Student: The target is a DUF1883 domain-containing protein from Alkalicoccus.

Target sequence: MAQKQLYRYLREGDTLEVDADDEVQVYLMDLTNFRKYQSSQSFFRYGGKITRSPSRIKVPKTGPWYIVVNSSEHRKKPVHYTISFI

Starting nanobody, numbered sequentially along the chain: QVQLQESGGGLVQAGGSLRLSCTASGRTFSLNIMGWFRQAPGKDREFVAAIESIGFLADNAGSVKGRFTISRDNAKNTVYLQMNSLKPEDTAVYYCAAGRALFSTRPEGFDYWGQGTQVTVSS

A model of the two together, with the target as the first chain:
């Protein structure tokens, strides 16, 4: 799994749109849960496995967030995607 | 409007290095991502690398991972692609792209494009 992460200050009501050409995991997590995630502990996240495009993730609370993208690195074609505000 | 100007392409022997530059001008304050795509003859345009505006996330295509490095100088509105250990299969026209998306590895996620710069790697 290839993992990428963005760190952004977001506002409640902001909506992320994910458009991907195959299945991708997109998580939205605060710092506490991101650290639990990195430590393989139980964590809470918004978003999840994206199986339809476009998919939308609403920001639930104003503050700093990690946006984490996981995609397959199998021998097949890499997954391409766009993440934007709408 | 935003204009993108590439430079640094040329002819190089396999195993060599090149550094591409792309400078954005115009209304650049809204750009969140800059990156590079390439197109070899008879092939579709392929993602190479991209870097977001504050430099925390950069990504490379698997085919160039470990060999190419993207970097950004925000004071100059310039993005760089350092290409090391070049192979003949890296031969292509390299296009700079920029956009307002938070991140993208797809051509459709970029709003502005340069005219391209030729990179030719001889064996």
């Amino acid at each position: 799994m290839a993992q990428k992460q963005l760190y952004r200050y977001l506002r409640e009501g902001d909506t992320l749109e994910v458009d991907a050409d195959d299945e991708v995991q997109v998580y939205l997590m605060d710092l506490t849960n991101f650290r639990k995630y990195q430590s393989s502990q139980s964590f809470f996240r918004y978003g999840g496995k994206i199986t339809r495009s476009p998919s939308r993730i609403k920001v639930p609370k104003t503050g700093p967030w990690y946006i984490v993208v996981n995609s397959s690195e199998h021998r097949k074609k890499p997954v391409h995607y766009t993440i934007s505000f709408i | 409007q935003v204009q993108l100007q590439e430079s640094g392409g040329g002819l190089v022997q396999a195993g060599g290095s090149l550094r591409l530059s792309c400078t954005a001008s115009g209304r650049t304050f809204s750009l969140n991502i800059m990156g590079w795509f390439r197109q070899a003859p008879g092939k579709d345009r392929e993602f190479v690398a991209a870097i977001e505006s504050i430099g925390f996330l950069a990504d490379n295509a698997g085919s160039v991972k470990g060999r190419f490095t993207i970097s950004r100088d925000n004071a100059k509105n310039t993005v760089y692609l350092q290409m090391n250990s070049l192979k003949p299969e890296d031969t292509a026209v390299y296009y700079c792209a920029a956009g307002r998306a938070l991140f993208s590895t797809r051509p459709e996620g970029f709003d502005y494009w340069g005219q391209g710069t030729q990179v030719t790697v001889s064996s």

Tutor: All structures and outcomes here are computed predictions, with no experimental check behind them.

Student: The first variant is T105G/R106Y, in the binder's CDR3. Thr105 hydrogen-bonds to the target's His80 and Tyr81, and Arg106 packs against both and forms a salt bridge with the target's Asp19. Does the pair help or hurt?

Tutor: It is predicted to hurt badly, leaving no reliable bound structure. Glycine has no side chain to hydrogen-bond with and tyrosine has no positive charge, so either mutation could be responsible.

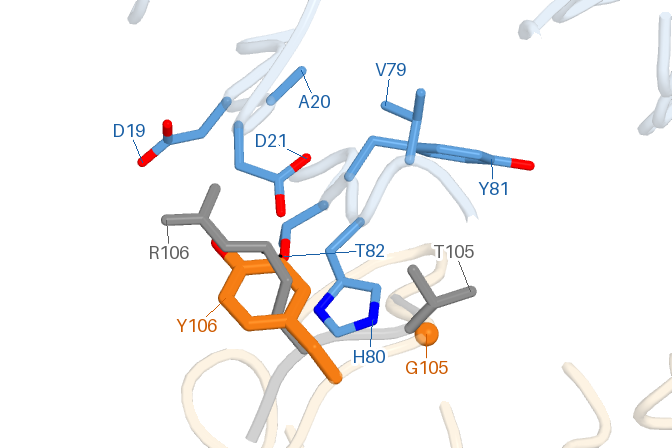
T105G/R106Y near the target's Asp19, His80 and Tyr81, with old side chains gray, new ones orange and target residues blue. Dashes in these pictures mark polar contacts in a single prediction; the text follows the consensus of the predictions, so the two can differ.

Student: In the same loop, Phe103 rests on the target's Tyr81 and pairs its backbone with Ile83, while Gly109 just grazes the target's Thr82. Weaker or stronger: the binder with F103L/G109D?

Tutor: Much weaker, by prediction. No convincing complex forms, and this variant cannot separate the loss of the ring from the added charge.

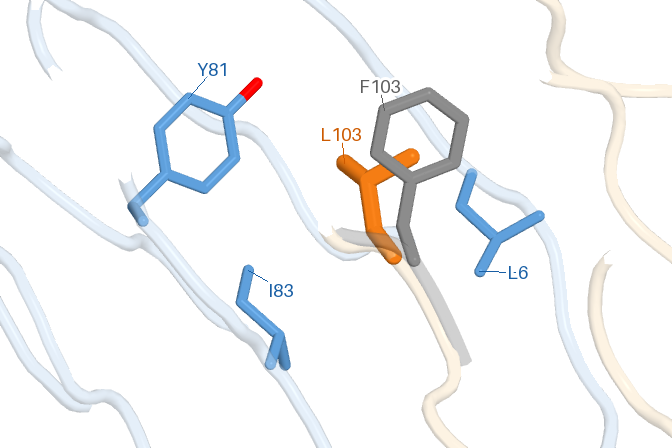
F103L with the target's Leu6, Tyr81 and Ile83.

Student: Leu57 in CDR2 lies against the target's Lys4 and Leu6. Leu102 in CDR3 lies against the target's Ile83 and Phe85, sharing a backbone hydrogen bond with Ile83. In what direction, if any, would L57I/L102F move binding?

Tutor: Downward, in the prediction. Phe102 keeps its predecessor's contacts and also reaches Leu6, Arg8 and Ile67. But Ile57 only brushes Lys4, and the binder's Glu52 comes off Leu6. The looser CDR2 may outweigh the extra packing, though neither mutation is isolated.

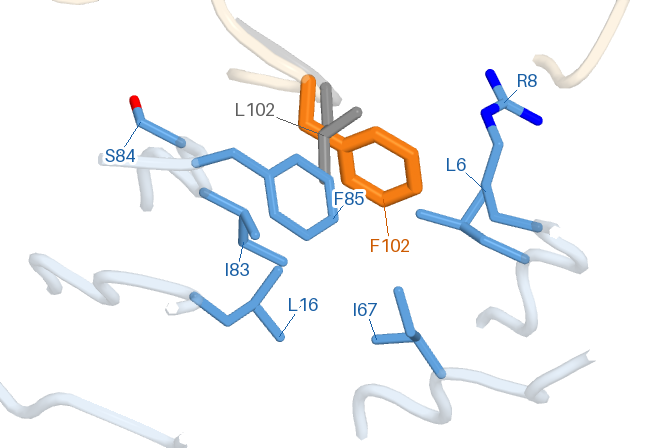
L102F among the target's Leu6, Arg8, Ile67, Ile83 and Phe85.

Student: Back to Gly109 and its faint contact with the target's Thr82. Say what G109D alone does to the interaction.

Tutor: It is expected to loosen it severely, with no trustworthy binding mode left. So small a contact doesn't explain that; perhaps a carboxylate here disturbs the loop. Asp109 could therefore account for the F103L/G109D result, which leaves Leu103 an open question.

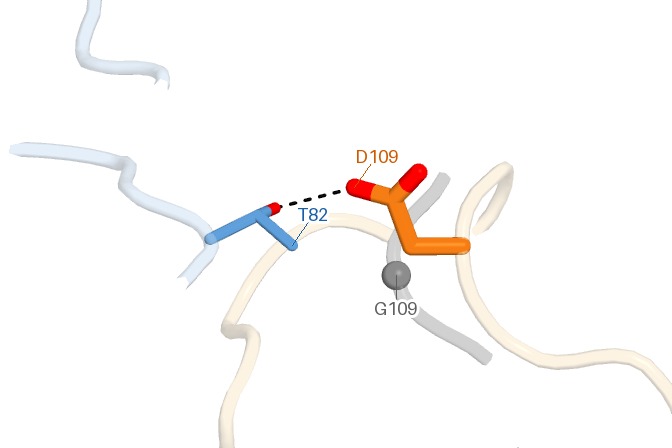
G109D beside the target's Thr82.

Student: The binder's Thr105 hydrogen-bonds to the target's His80 and to the backbone of Tyr81. Does T105V make this a better binder?

Tutor: No, a far worse one is predicted, without a dependable complex. Valine has nearly the shape of threonine, with a methyl in place of the hydroxyl. That suggests the position needs a side chain able to hydrogen-bond, since packing alone seems insufficient.

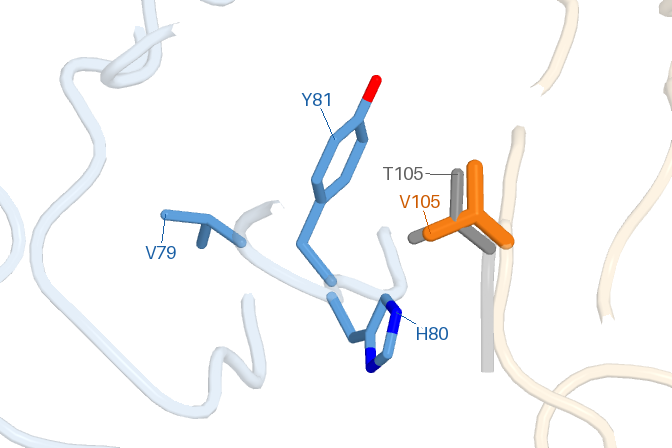
T105V with the target's Val79, His80 and Tyr81.

Student: Ile54 in CDR2 leans on the target's Arg8, and Gly109 is at the fringe of Thr82. Up, down, or flat: binding after I54L/G109S?

Tutor: Flat, as computed. Leu54 still leans on Arg8, and Ser109 hydrogen-bonds to Thr82. The binder's Arg106 picks up Ala20, while its framework Phe47 leaves His80. These shifts may cancel. Position 109 apparently has room for a small neutral side chain.

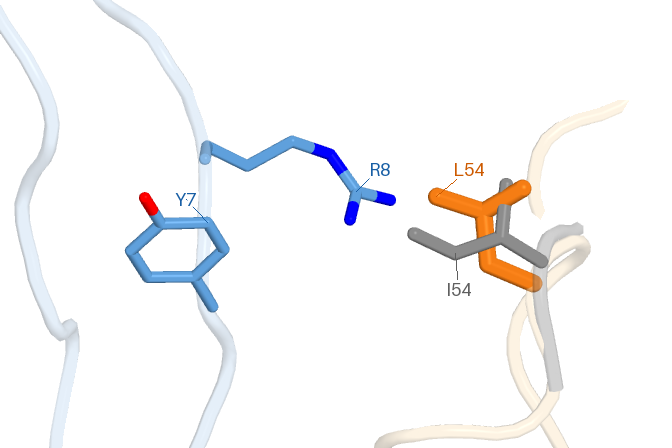
I54L beside the target's Tyr7 and Arg8.

Student: The binder's Leu102 sits against the target's Ile83 and Phe85. Does L102I help or hurt?

Tutor: Neither, according to the prediction. Ile102 keeps that packing and the backbone bond to Ile83, and also touches Ser84. This hydrophobic patch seems to accept either isomer.

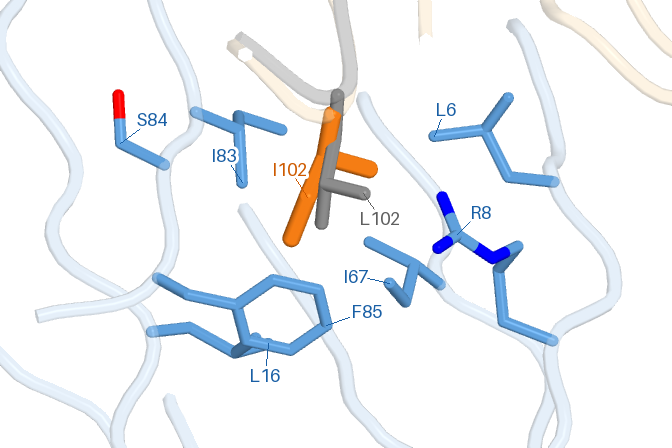
L102I with the target's Ile83, Ser84 and Phe85.

Student: Now I54F/L102I, replacing the isoleucine on the target's Arg8 and the leucine on Ile83 and Phe85. Is the binder weaker or stronger?

Tutor: Neither; predicted binding is about the same. Ile102 behaves as it does alone, and Phe54 lies against Arg8. Aromatic rings can interact well with arginine, but no benefit shows here.

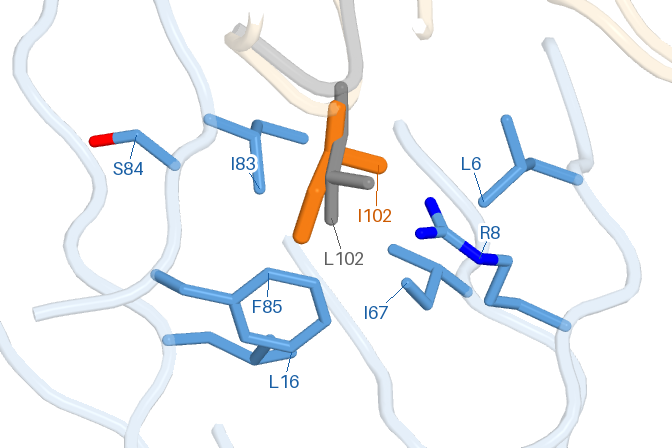
L102I from this pair, near the target's Ile83, Ser84 and Phe85.

Student: Ala101 in CDR3 skims the target's Thr82, Ile83 and Ser84. Arg106 engages Asp19, His80 and Tyr81. Which way, if any, would A101F/R106A move binding?

Tutor: Downward, as modelled, though a complex still forms. Phe101 settles on Thr82 and Ser84, but Ala106 retains only His80. The binder's Thr105 trades its hydrogen bonds to His80 for one to Val79, amid other shifts in CDR2 and the framework. The lost salt bridge with Asp19 is a plausible cause, although Phe101 may contribute.

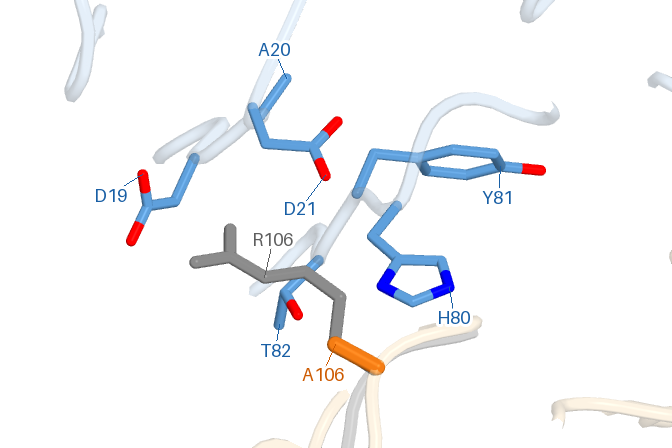
R106A with the target's Asp19, His80 and Tyr81.

Student: Ser53 in CDR2 makes only glancing contact with the target's Arg8. Tell me what S53G does to the interaction.

Tutor: It is predicted to tighten it, and this variant becomes the current lead. Gly53 has no lasting contact with the target, so its contacts don't explain the gain. Glycine allows backbone angles that other residues find awkward, which may let CDR2 sit more comfortably.

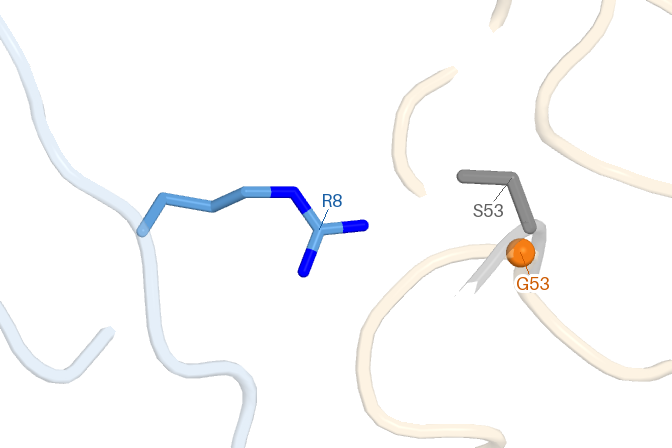
S53G near the target's Arg8.

Student: In the current lead, Leu102 touches the target's Leu6, Arg8, Ile83 and Phe85, and Arg106 still pairs with Asp19. Does L102I/R106Y make a better binder?

Tutor: No, the prediction is for a much worse one, with no credible bound arrangement. Since L102I is harmless in the starting design, Tyr106 is the likelier cause. Every variant so far that removes Arg106 does worse, consistent with Asp19 wanting a positive partner.

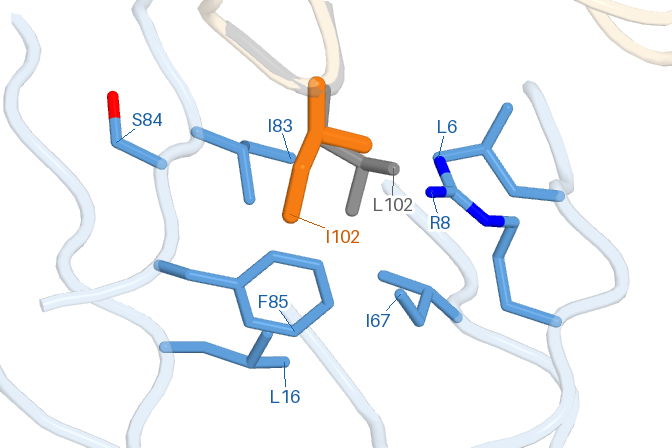
L102I from this variant, with the target's Leu6, Arg8, Ile83 and Phe85.

Student: Next is F103N/G109S. Phe103 contacts the target's Tyr81 and the backbone of Ile83, and Gly109 is barely within reach of Thr82. Is binding up, down, or flat?

Tutor: Sharply down in the prediction, which yields no well-defined complex. Ser109 is tolerated alongside I54L, so suspicion falls on Asn103. A small polar amide is probably a poor match for the hydrophobic surface around Tyr81.

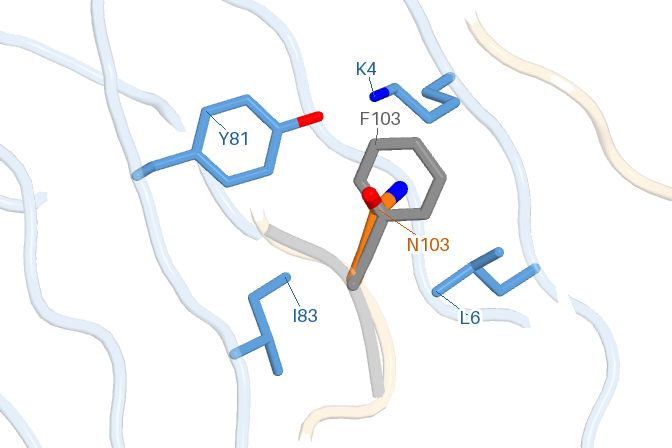
F103N with the target's Leu6, Tyr81 and Ile83.

Student: Ile54 rests on the target's Arg8, and Thr105 hydrogen-bonds to His80 and the Tyr81 backbone. Does I54Y/T105Q help or hurt?

Tutor: It is predicted to help, and both mutations join the current lead. Tyr54 stays on Arg8. Gln105 gives up the hydrogen bonds to His80, but packs against His80 and Tyr81 and keeps the bonds to the Tyr81 backbone. Meanwhile, the binder's Leu102 slips off Leu6 and Arg8, and its Phe103 off Tyr81.

Neither mutation can take sole credit. Still, threonine and glutamine can both donate a side-chain hydrogen bond to that backbone, whereas valine and glycine cannot, which may be what matters at 105.

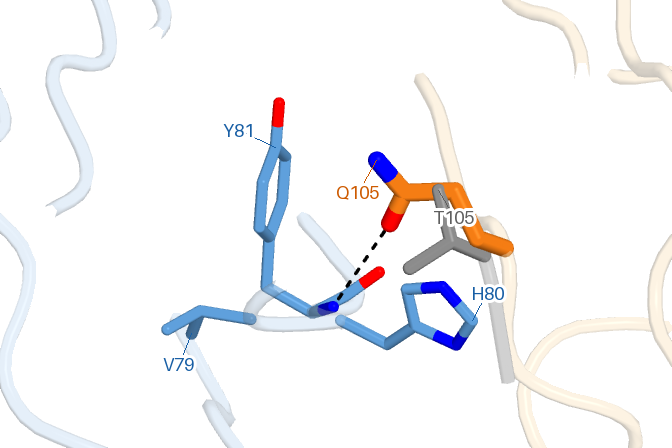
T105Q with the target's Val79, His80 and Tyr81.

Student: Asn32 in CDR1 hydrogen-bonds to the target's Arg8, and Leu102 covers Ile83 and Phe85. Is the binder weaker or stronger with N32F/L102N?

Tutor: Far weaker, as computed, and its position on the target becomes uncertain. Phenylalanine cannot make the hydrogen bond that Asn32 does, and Asn102 would bring a polar group to a greasy patch. Either mismatch might be enough.

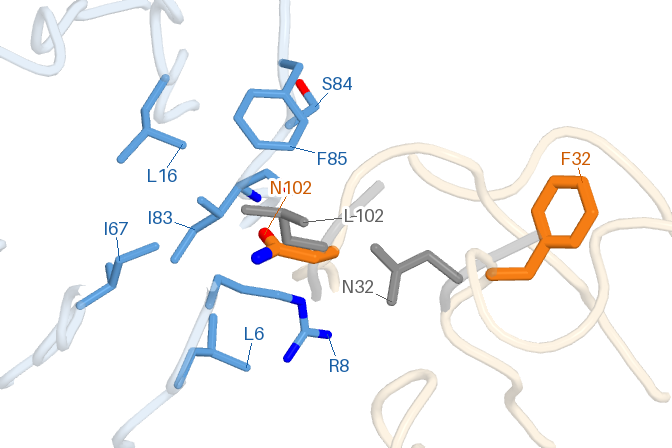
N32F/L102N laid onto the earlier design's pose, near the target's Arg8, Ile83 and Phe85.

Student: Glu52 in CDR2 forms a salt bridge with the target's Arg8 and touches Leu6. Phe103 now holds on only through its backbone bond to Ile83. In what direction, if any, would E52Y/F103L move binding?

Tutor: Upward, by prediction, making this the current lead. Tyr52 packs against Lys4, and the salt bridge to Arg8 is gone. Leu103 keeps the backbone bond and nestles against Leu6, Tyr81 and Ile83, while Leu102 regains Arg8. In exchange, the binder's Tyr54 leaves Arg8, Phe47 leaves His80, and Ser104 loses its bond to the Tyr81 backbone.

Leucine may fit this hydrophobic spot better than the rigid ring, though the gain belongs to the pair. It also supports Asp109 as the trouble in F103L/G109D.

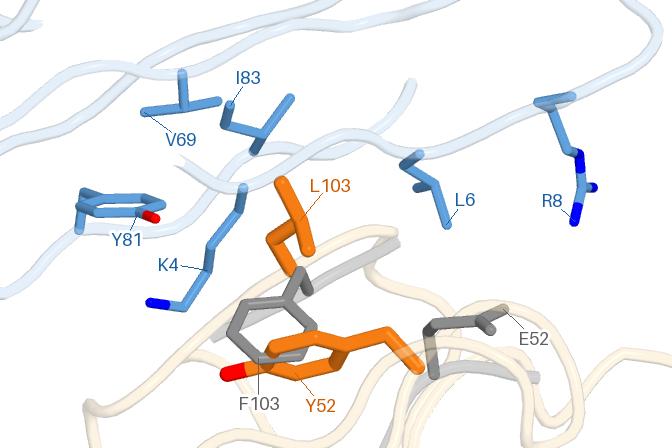
E52Y/F103L with the target's Lys4, Leu6, Arg8, Tyr81 and Ile83.

Student: Leu57 now only brushes the target's Lys4 and Gln5, while Ser104 in CDR3 sits against Thr82 and hydrogen-bonds to it. Say what L57M/S104K does to the interaction.

Tutor: It is expected to loosen it drastically, with no reliable complex remaining. With Leu57 so peripheral, Lys104 is the more likely cause, though it isn't tested alone. A long, charged side chain may not fit where serine tucks against Thr82.

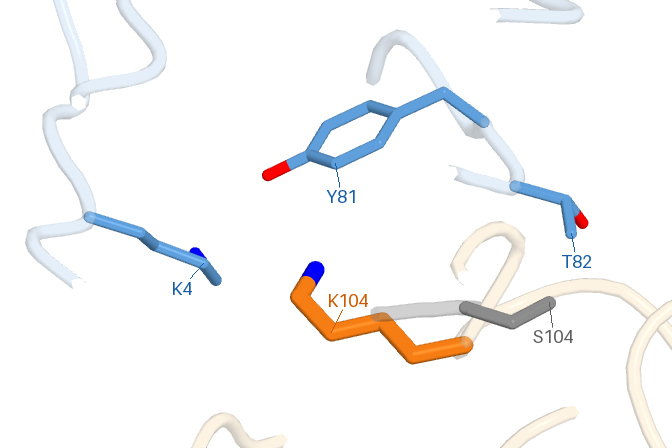
S104K laid onto the earlier design's pose, near the target's Lys4, Tyr81 and Thr82.

Student: Which design comes out best overall?

Tutor: The one carrying E52Y/S53G/I54Y/F103L/T105Q. It is predicted to bind far better than the starting nanobody, with a confidently modelled interface.

Final sequence: QVQLQESGGGLVQAGGSLRLSCTASGRTFSLNIMGWFRQAPGKDREFVAAIYGYGFLADNAGSVKGRFTISRDNAKNTVYLQMNSLKPEDTAVYYCAAGRALLSQRPEGFDYWGQGTQVTVSS

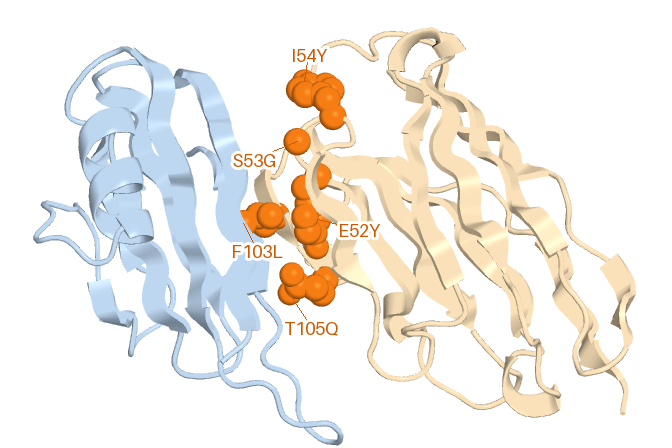
The whole final complex, with the target pale blue, the binder pale orange and the side chains that differ from the start as orange spheres.

Student: What does this target want from a binder?

Tutor: The predictions favor a CDR3 that runs along the target's strand, pairing its backbone with Tyr81 and Ile83. Binder positions 102 and 103 suit hydrophobic side chains: leucine or isoleucine against Ile83 and Phe85, then leucine against Leu6, Tyr81 and Ile83. Next come a small polar serine at 104 for Thr82, a hydrogen-bond donor such as glutamine or threonine at 105 for the Tyr81 backbone, and arginine at 106, which in the final design forms salt bridges with both Asp19 and Asp21.

Around that core, the binder's Asn32 hydrogen-bonds to Arg8, and its Tyr52 and Asp59 meet Lys4. Glycine is favored at 53, while 54 accepts several bulky residues.

The clearest things to avoid are valine at 105 and aspartate at 109, each predicted to be very damaging alone. Paired mutations also argue, less directly, against asparagine at 102 or 103, lysine at 104 and losing Arg106. Extra contacts do not by themselves bring better predicted binding; the chemistry along this strand appears to count for more.